# Editing a minibinder against a bacterial aldolase-family protein

The binder covers a patch of loops, helices and a bit of strand on its target, a bacterial HpcH/HpaI aldolase/citrate lyase domain-containing protein. All structures and outcomes here are computed predictions, never assay results.

Target: MYELKARGSTHVNAVKDLLKSGKTIIGTAGSPHPEVTAVLADAGYDFLLFDTQHSPHYMKDLAPGIQATNGKKAAPFARVDSISSEQILFALDAGARGIIVPMVNTRAEAEYIVESCRYYPAGKRSNGGVRGEWGQGDDYQEYMDTVNRDLVIIPMIETNEAIGNIDDILSVDGIDVALIGPSDYSIELGVTLDYTSAEYEAGLDRLAEAAKRNNVVPGMYFIPPGMDPNWFVAKGFKMFTIPWATAATEGIQNTLNGINRD

Starting binder, 81 residues in a helical fold: GREELIAMLRAIQKGAWRAKKQGYDPEIVSALAELYEAVMELYESGGDPSYEESVEEALAALQEAAENNGRSEDEIDELMS

Modelled complex:
């Protein structure tokens, strides 16, 4: 029996509660240094993102980073390198509570990633035993039911093919978020890295509307520097990251600048 | 520092926009976007040296894309200037 009733929560993964309630979900990059990740995991972020596609976080390094979040507020999320059941399984077995999969273009690919993430009968994920990363004891059925219910599954929508197939992708049961990578999305819209163009804004509006009609939350991997996150929130984008290191540096500077040194 | 990384991101954005406008090959435009993402991750980390290799790899890929498409290093540098 899970402890969800004792905490008044419907979901073990608190991000799932936020998705269902329509709240803005704010994460940041996990650190390759587990001791830094442990601090960030209690700093107020809803999730920490461990990226294996474009960063030094290789699959073998995921487990120590994810484990540093155990018992802390932020849920560990992993972005895998490709549409690969093996990479998905490895990230999930390391304890990821959210999976981000790049370059999802078709219904079949969306079905494949959901199938790779979930245990029978909701999918084909291989059973590796109960590890306690979801707060369950040693009851396999309770563990599998919790994972299937509370795992956050996130295809990235980054290509004109994906845009053309958007309803096919987002209507797949188990898809929680439609996530754009602003760089790749801008390229596909023909306005490479021009995040203030009318074409980019129209592309954001089209994605937000498609997500809404499919009961999926639209999000973005990062907020382009110099842009106001609240502008994207007003457009319905409810999941993104905010850099922690620059915020920490500014906070330290503000604190020190307020102290009289005379 | 943070200000240097923001300047790099803006230079890459400008370069990508110019490359697209001037009809540069898609391989070069894509490599600029990959470079932007690598620098963005370095920026988000607060300049953590463990992210520098990814930036170096993206720079090398941009140079290769330029070479594959008959563009000089000076042409690429000018795009971002």
């Amino acid at each position: 029996m899970y402890e969800l009733k004792a905490r008044g929560s419907t979901h073990v993964n608190a991000v799932k509660d936020l998705l269902k309630s329509g709240k803005t979900i704010i994460g940041t990059a996990g650190s390759p240094h587990p001791e830094v990740t442990a601090v960030l995991a209690d700093a107020g972020y809803d999730f920490l993102l461990f990226d294996t596609q474009h960063s030094p976080h290789y699959m073998k390094d995921l487990a120590p980073g994810i484990q540093a979040t155990n018992g802390k507020k932020a849920a560990p999320f992993a972005r895998v390198d490709s549409i690969s059941s093996e990479q998905i399984l490895f990230a999930l077995d390391a304890g990821a509570r959210g999976i981000i999969v790049p370059m999802v273009n078709t219904r079949a690919e969306a079905e494949y990633i959901v199938e790779s993430c979930r245990y029978y009968p909701a999918g084909k994920r291989s059973n590796g035993g109960v590890r306690g990363e979801w707060g369950q004891g040693d009851d396999y059925q309770e563990y599998m039911d919790t994972v299937n219910r509370d795992l956050v599954i996130i295809p990235m929508i980054e290509t004109n093919e994906a845009i053309g197939n958007i309803d096919d992708i987002l209507s797949v049961d188990g898809i929680d978020v439609a996530l754009i990578g602003p760089s790749d999305y801008s390229i596909e819209l023909g306005v490479t890295l021009d995040y203030t163009s009318a074409e980019y804004e129209a592309g954001l509006d089209r994605l937000a509307e498609a997500a809404k009609r499919n009961n999926v939350v639209p999000g973005m991997y990062f907020i382009p520097p110099g842009m106001d996150p609240n502008w994207f929130v007003a457009k319905g984008f409810k999941m993104f990251t905010i850099p922690w290191a620059t915020a920490a540096t500014e906070g330290i500077q503000n604190t020190l600048n307020g102290i009289n040194r005379d | 520092g943070r200000e240097e990384l923001i300047a790099m991101l803006r230079a890459i954005q400008k370069g990508a926009w110019r490359a697209k406008k001037q009809g540069y090959d898609p391989e070069i435009v894509s490599a600029l976007a990959e470079l932007y993402e690598a620098v963005m991750e370095l920026y988000e980390s607060g300049g953590d040296p463990s992210y520098e290799e990814s930036v170096e790899e993206a720079l090398a890929a941009l140079q290769e894309a330029a070479e594959n498409n008959g563009r000089s290093e000076d042409e690429i540098d000018e795009l971002m200037s």

Each variant edits the working design, the best binder so far, and is compared with it.

## Tyr36Thr

Q: Is predicted binding up, down or flat after Tyr36Thr?

A: Down. On the binder's second helix, Tyr36 lies against the target's Leu193, Tyr195 and Phe222. Threonine yields no reliable pose, probably being too small to cover that hydrophobic patch. The edit is dropped.

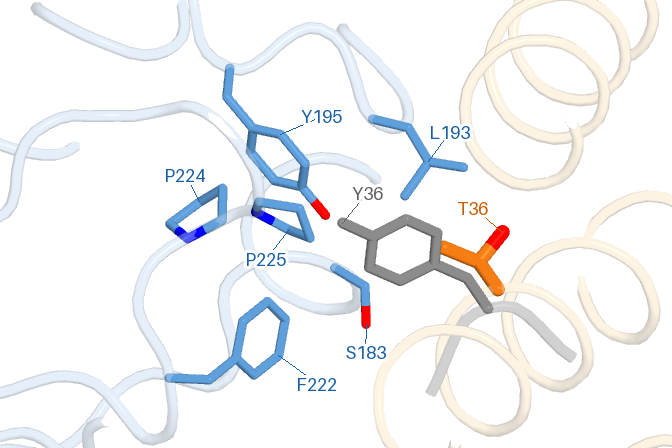
Tyr36Thr near target Leu193, Tyr195 and Phe222, with the old side chain gray, the new one orange and target residues blue. Here and below, any dashes link polar atoms that lie close in one sampled model; the text follows the consensus of the predictions, so the two can differ.

## Met40Ser

Q: Should we worry that Met40Ser might harm binding?

A: Yes, binding is predicted to worsen. Met40, one turn along, touches target Phe222 and Pro225. Short, polar serine presumably cannot replace that nonpolar packing, and the pose becomes uncertain. Met40 stays.

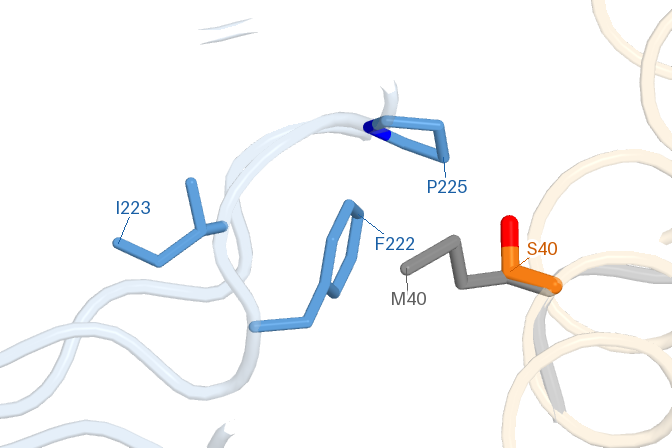
Met40Ser near target Phe222 and Pro225.

## Leu9Lys and Tyr51Trp

Q: Would the binder bind better or worse after Leu9Lys and Tyr51Trp?

A: Worse, the prediction says. Leu9, on the first helix, grazes target Pro225. Tyr51, on the third, touches target Pro56 and hydrogen-bonds to His57. The variant has no dependable pose, and either the added charge or the larger ring could be responsible. Neither is kept.

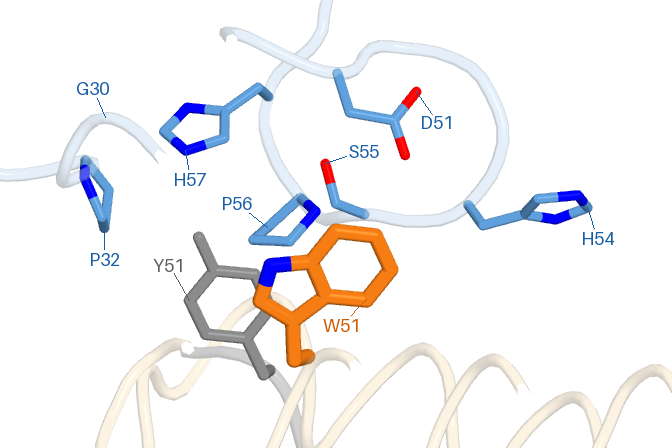
Tyr51Trp, laid onto the earlier design's pose, near target Pro56 and His57.

## Glu41Asp

Q: Up, down or flat after Glu41Asp?

A: Predicted binding is flat. Binder Glu41 touches target His54 and forms a salt bridge with Arg79, but sits near negative Asp51. The shorter aspartate makes no lasting contact, so lost attraction and relieved repulsion may cancel. Glu41 stays.

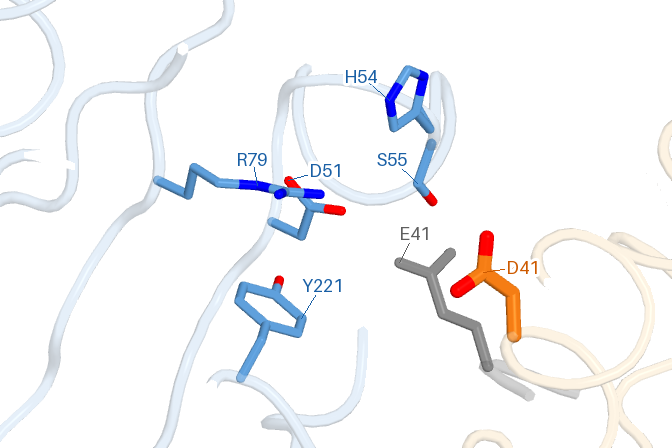
Glu41Asp near target Asp51, His54 and Arg79.

## Tyr51His

Q: Is Tyr51His cause for concern?

A: No, modelled binding hardly changes. Histidine gives up the contacts with target Pro56 and His57, and binder Glu44 leaves target Pro243, suggesting these contribute little. The working design is unchanged.

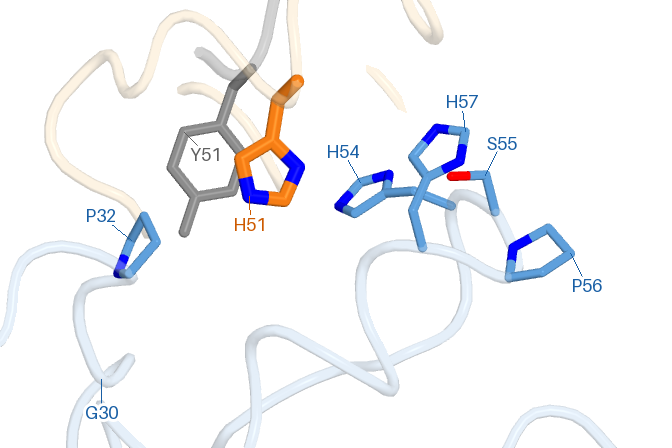
Tyr51His near target Pro56 and His57.

## Val29Ile

Q: Better or worse after Val29Ile?

A: Better, by prediction. Both side chains rest on target Thr192 from the second helix, and isoleucine's extra carbon may fit more snugly. Elsewhere, binder Glu41 and Tyr43 gain hydrogen bonds to target His54 and Thr246, respectively. Ile29 joins the working design.

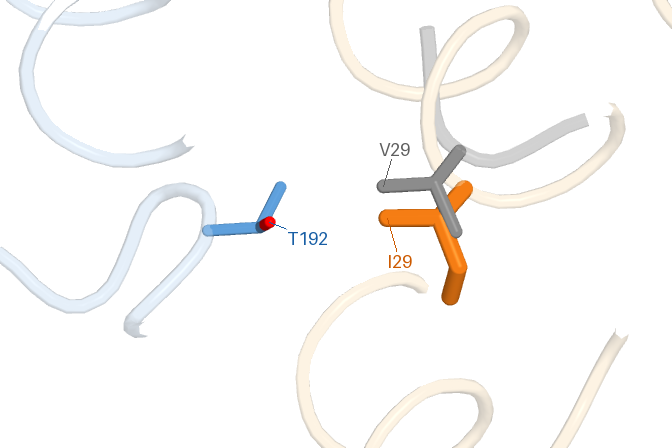
Val29Ile beside target Thr192.

## Tyr36Lys

Q: Does Tyr36Lys send binding up, down or nowhere?

A: Sharply down in the prediction, with no reliable pose. Lysine is long, but likely puts a charge where the tyrosine ring met target Leu193, Tyr195 and Phe222. Tyr36 stays.

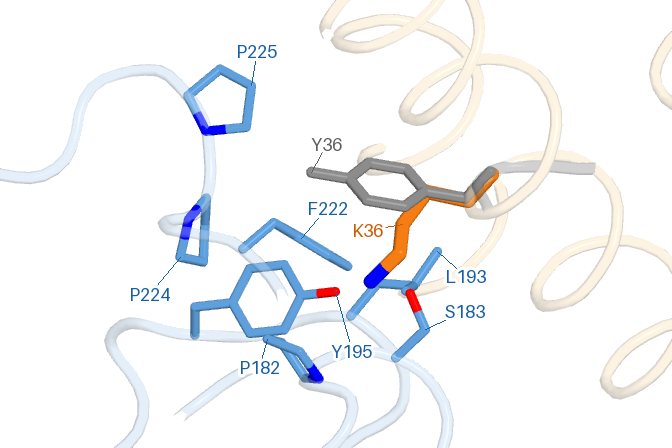
Tyr36Lys, laid onto the earlier design's pose, near target Leu193, Tyr195 and Phe222.

## Trp17Arg

Q: Should we fear for binding after Trp17Arg?

A: No, it is expected to improve. On the first helix, Trp17 simply leans on target Asp194. Arginine keeps that contact, adds a salt bridge to it and hydrogen-bonds to the target's Leu193 backbone, plausibly a better match for an acidic loop. Binder Glu37 gains a hydrogen bond to target Ser183, while binder Glu41 loses its bonds to target His54 and Arg79. Arg17 is kept.

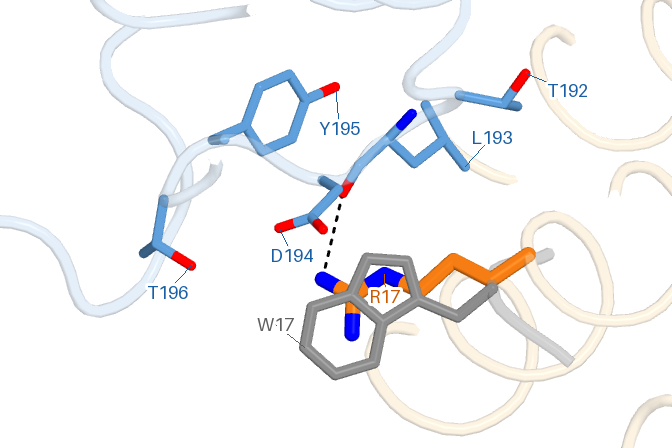
Trp17Arg near target Leu193 and Asp194.

## Tyr36Met and Tyr43Val

Q: Would binding be better or worse with Tyr36Met and Tyr43Val?

A: Far worse, as modelled, and the pose is uncertain. Binder Tyr43 only brushes target Pro225 and Thr246, so losing the Tyr36 ring from Leu193, Tyr195 and Phe222 is the likelier cause, though the edits are not separated. Both are dropped.

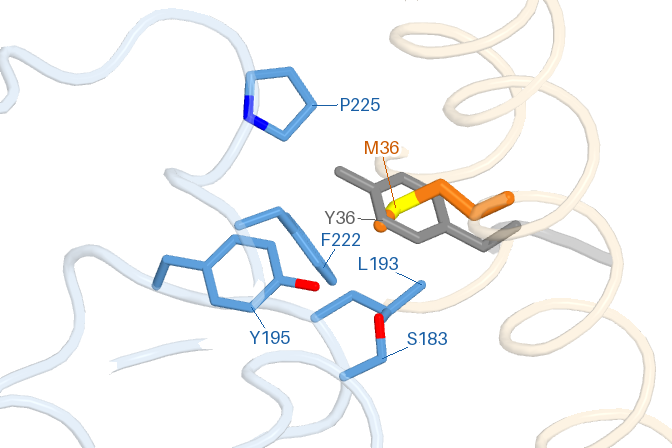
Tyr36Met near target Leu193, Tyr195 and Phe222.

## Ala16Leu and Tyr36Trp

Q: Up, down or flat after Ala16Leu and Tyr36Trp?

A: Predicted binding goes down. Binder Leu16 still touches target Leu193, and Trp36 keeps tyrosine's partners, but the pose shifts. Despite new polar contacts elsewhere, binder Arg17 stops packing against target Asp194, and binder Ile29 leaves target Thr192. Two larger residues may crowd Leu193. Neither is kept.

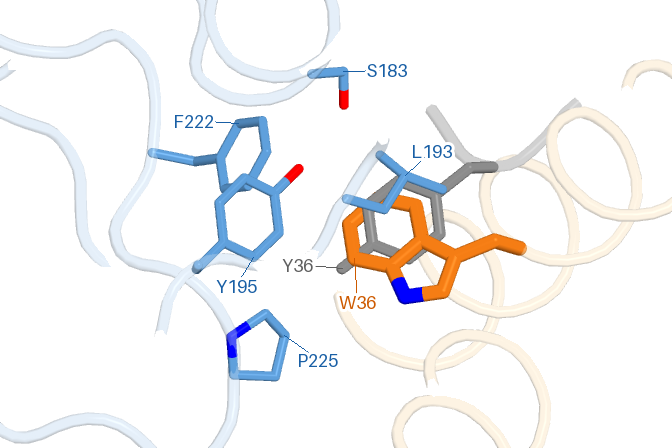
Tyr36Trp near target Leu193, Tyr195 and Phe222.

## Leu9Phe and Gln13Met

Q: Should we worry about Leu9Phe with Gln13Met?

A: Yes, predicted binding falls steeply. Binder Phe9 touches target Pro225 as leucine did. Met13, a turn away, still meets target Leu193 but cannot make glutamine's hydrogen bond to its backbone. That loss may explain the fall, although neither edit is tested alone. Both are dropped.

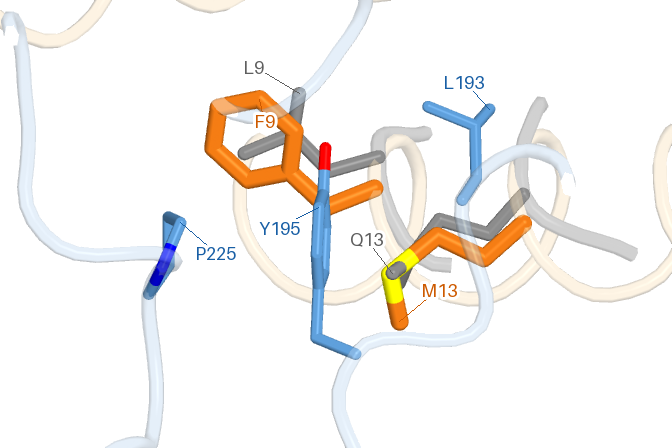
Gln13Met and Leu9Phe near target Leu193, Tyr195 and Pro225.

## Lys20Arg and Leu59Tyr

Q: Better or worse after Lys20Arg and Leu59Tyr?

A: Better, in the prediction. Lys20, on the first helix, touches target Gly190, and arginine adds a hydrogen bond to that backbone. Binder Glu37 also gains contact with target Phe222. Position 59, on the third helix, has no lasting target contact either way. Arg20 looks the likelier contributor, but that is unproven. Both are kept.

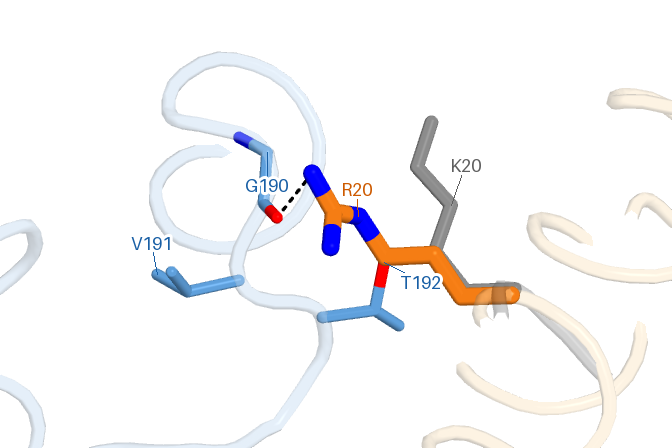
Lys20Arg near target Gly190 and Val191.

## Leu9Phe and Glu37Lys

Q: Is binding up, down or flat with Leu9Phe and Glu37Lys?

A: Up, as computed. Lys37 trades glutamate's contacts with target Ser183 and Phe222 for a salt bridge to Asp184, a plausible gain from matching charge. Binder Phe9 stays on target Pro225, joined by binder Ile6. Binder Arg2 pairs with target Glu250, while binder Arg20 leaves target Gly190. Both edits are kept, with credit undivided. Phe9 is tolerated here, which casts more suspicion on Gln13Met earlier.

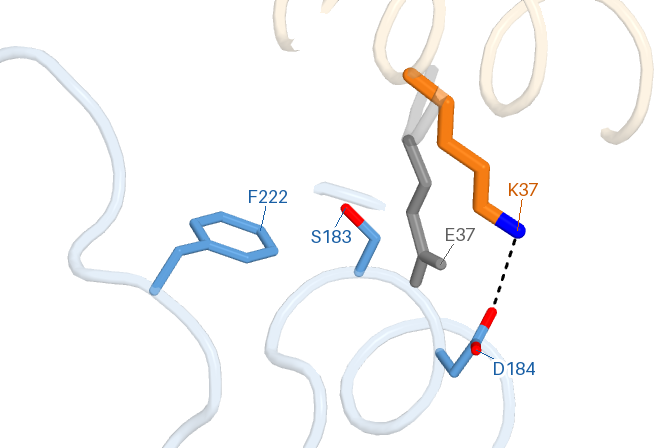
Glu37Lys near target Ser183, Asp184 and Phe222.

## Ile29Ser and Lys37Tyr

Q: Might Ile29Ser and Lys37Tyr hurt binding?

A: Yes, it is predicted to weaken. Binder Ser29 still touches target Thr192, with less nonpolar surface to offer. Tyr37 loses the salt bridge to target Asp184 and finds no stable partner. Either change could matter, and both are dropped.

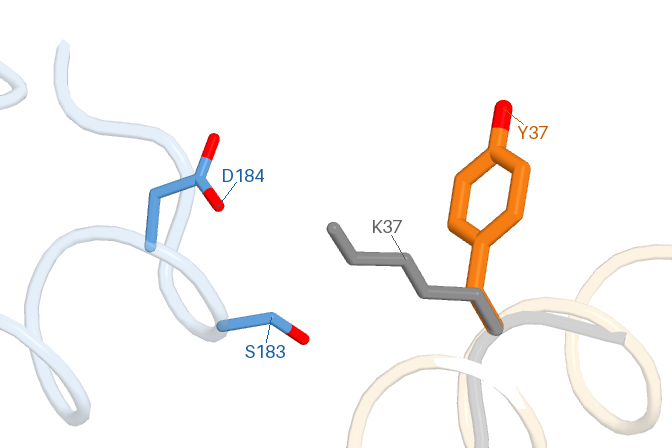
Lys37Tyr near target Ser183 and Asp184.

## Glu41Lys and Glu73Val

Q: Would the binder do better or worse with Glu41Lys and Glu73Val?

A: Predicted binding is better. Neither position 41 nor position 73, on the fourth helix, holds a target contact before or after. Binder Tyr36 newly touches target Ser183, but the contacts do not clearly explain the gain. Both edits are kept.

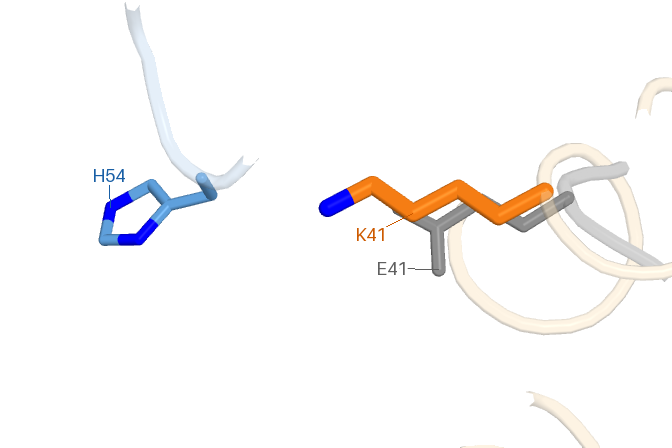
Glu41Lys near target His54.

## What this target wants

That variant is the best overall, with a confidently modelled interface and far better predicted binding than the start. It carries Leu9Phe, Trp17Arg, Lys20Arg, Val29Ile, Glu37Lys, Glu41Lys, Leu59Tyr and Glu73Val.

Final binder: GREELIAMFRAIQKGARRARKQGYDPEIISALAELYKAVMKLYESGGDPSYEESVEEAYAALQEAAENNGRSVDEIDELMS

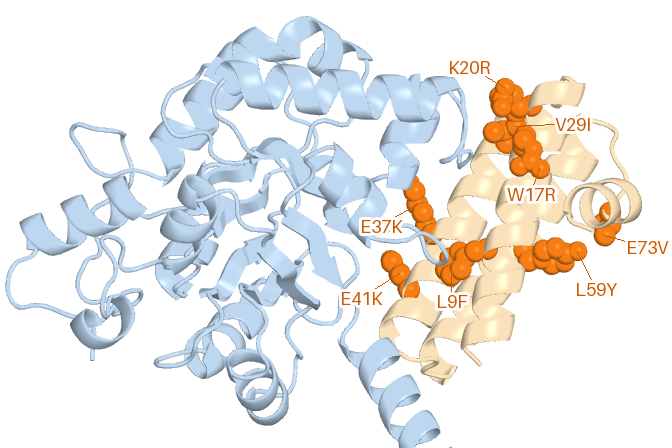
The final complex, with the target pale blue, the binder pale orange and side chains that differ from the start as orange spheres.

The predictions favor a hydrophobic center: binder Tyr36 against target Leu193, Tyr195 and Phe222, and binder Met40 against target Phe222 and Pro225. Binder Ile6, Phe9 and Tyr43 also cover target Pro225, while isoleucine at binder position 29 suits target Thr192.

Around that center, they favor positive side chains facing the target's acids: binder Arg17 and Arg20 at Asp194, Lys37 at Asp184 and Arg2 at Glu250. Binder Gln13 supplies a hydrogen bond to the target's Leu193 backbone.

They argue against small or charged residues at binder position 36 and serine at 40. On evidence from paired edits only, they also discourage methionine at 36 or 13, enlarging 16 and 36 together, and giving up Ile29 and Lys37.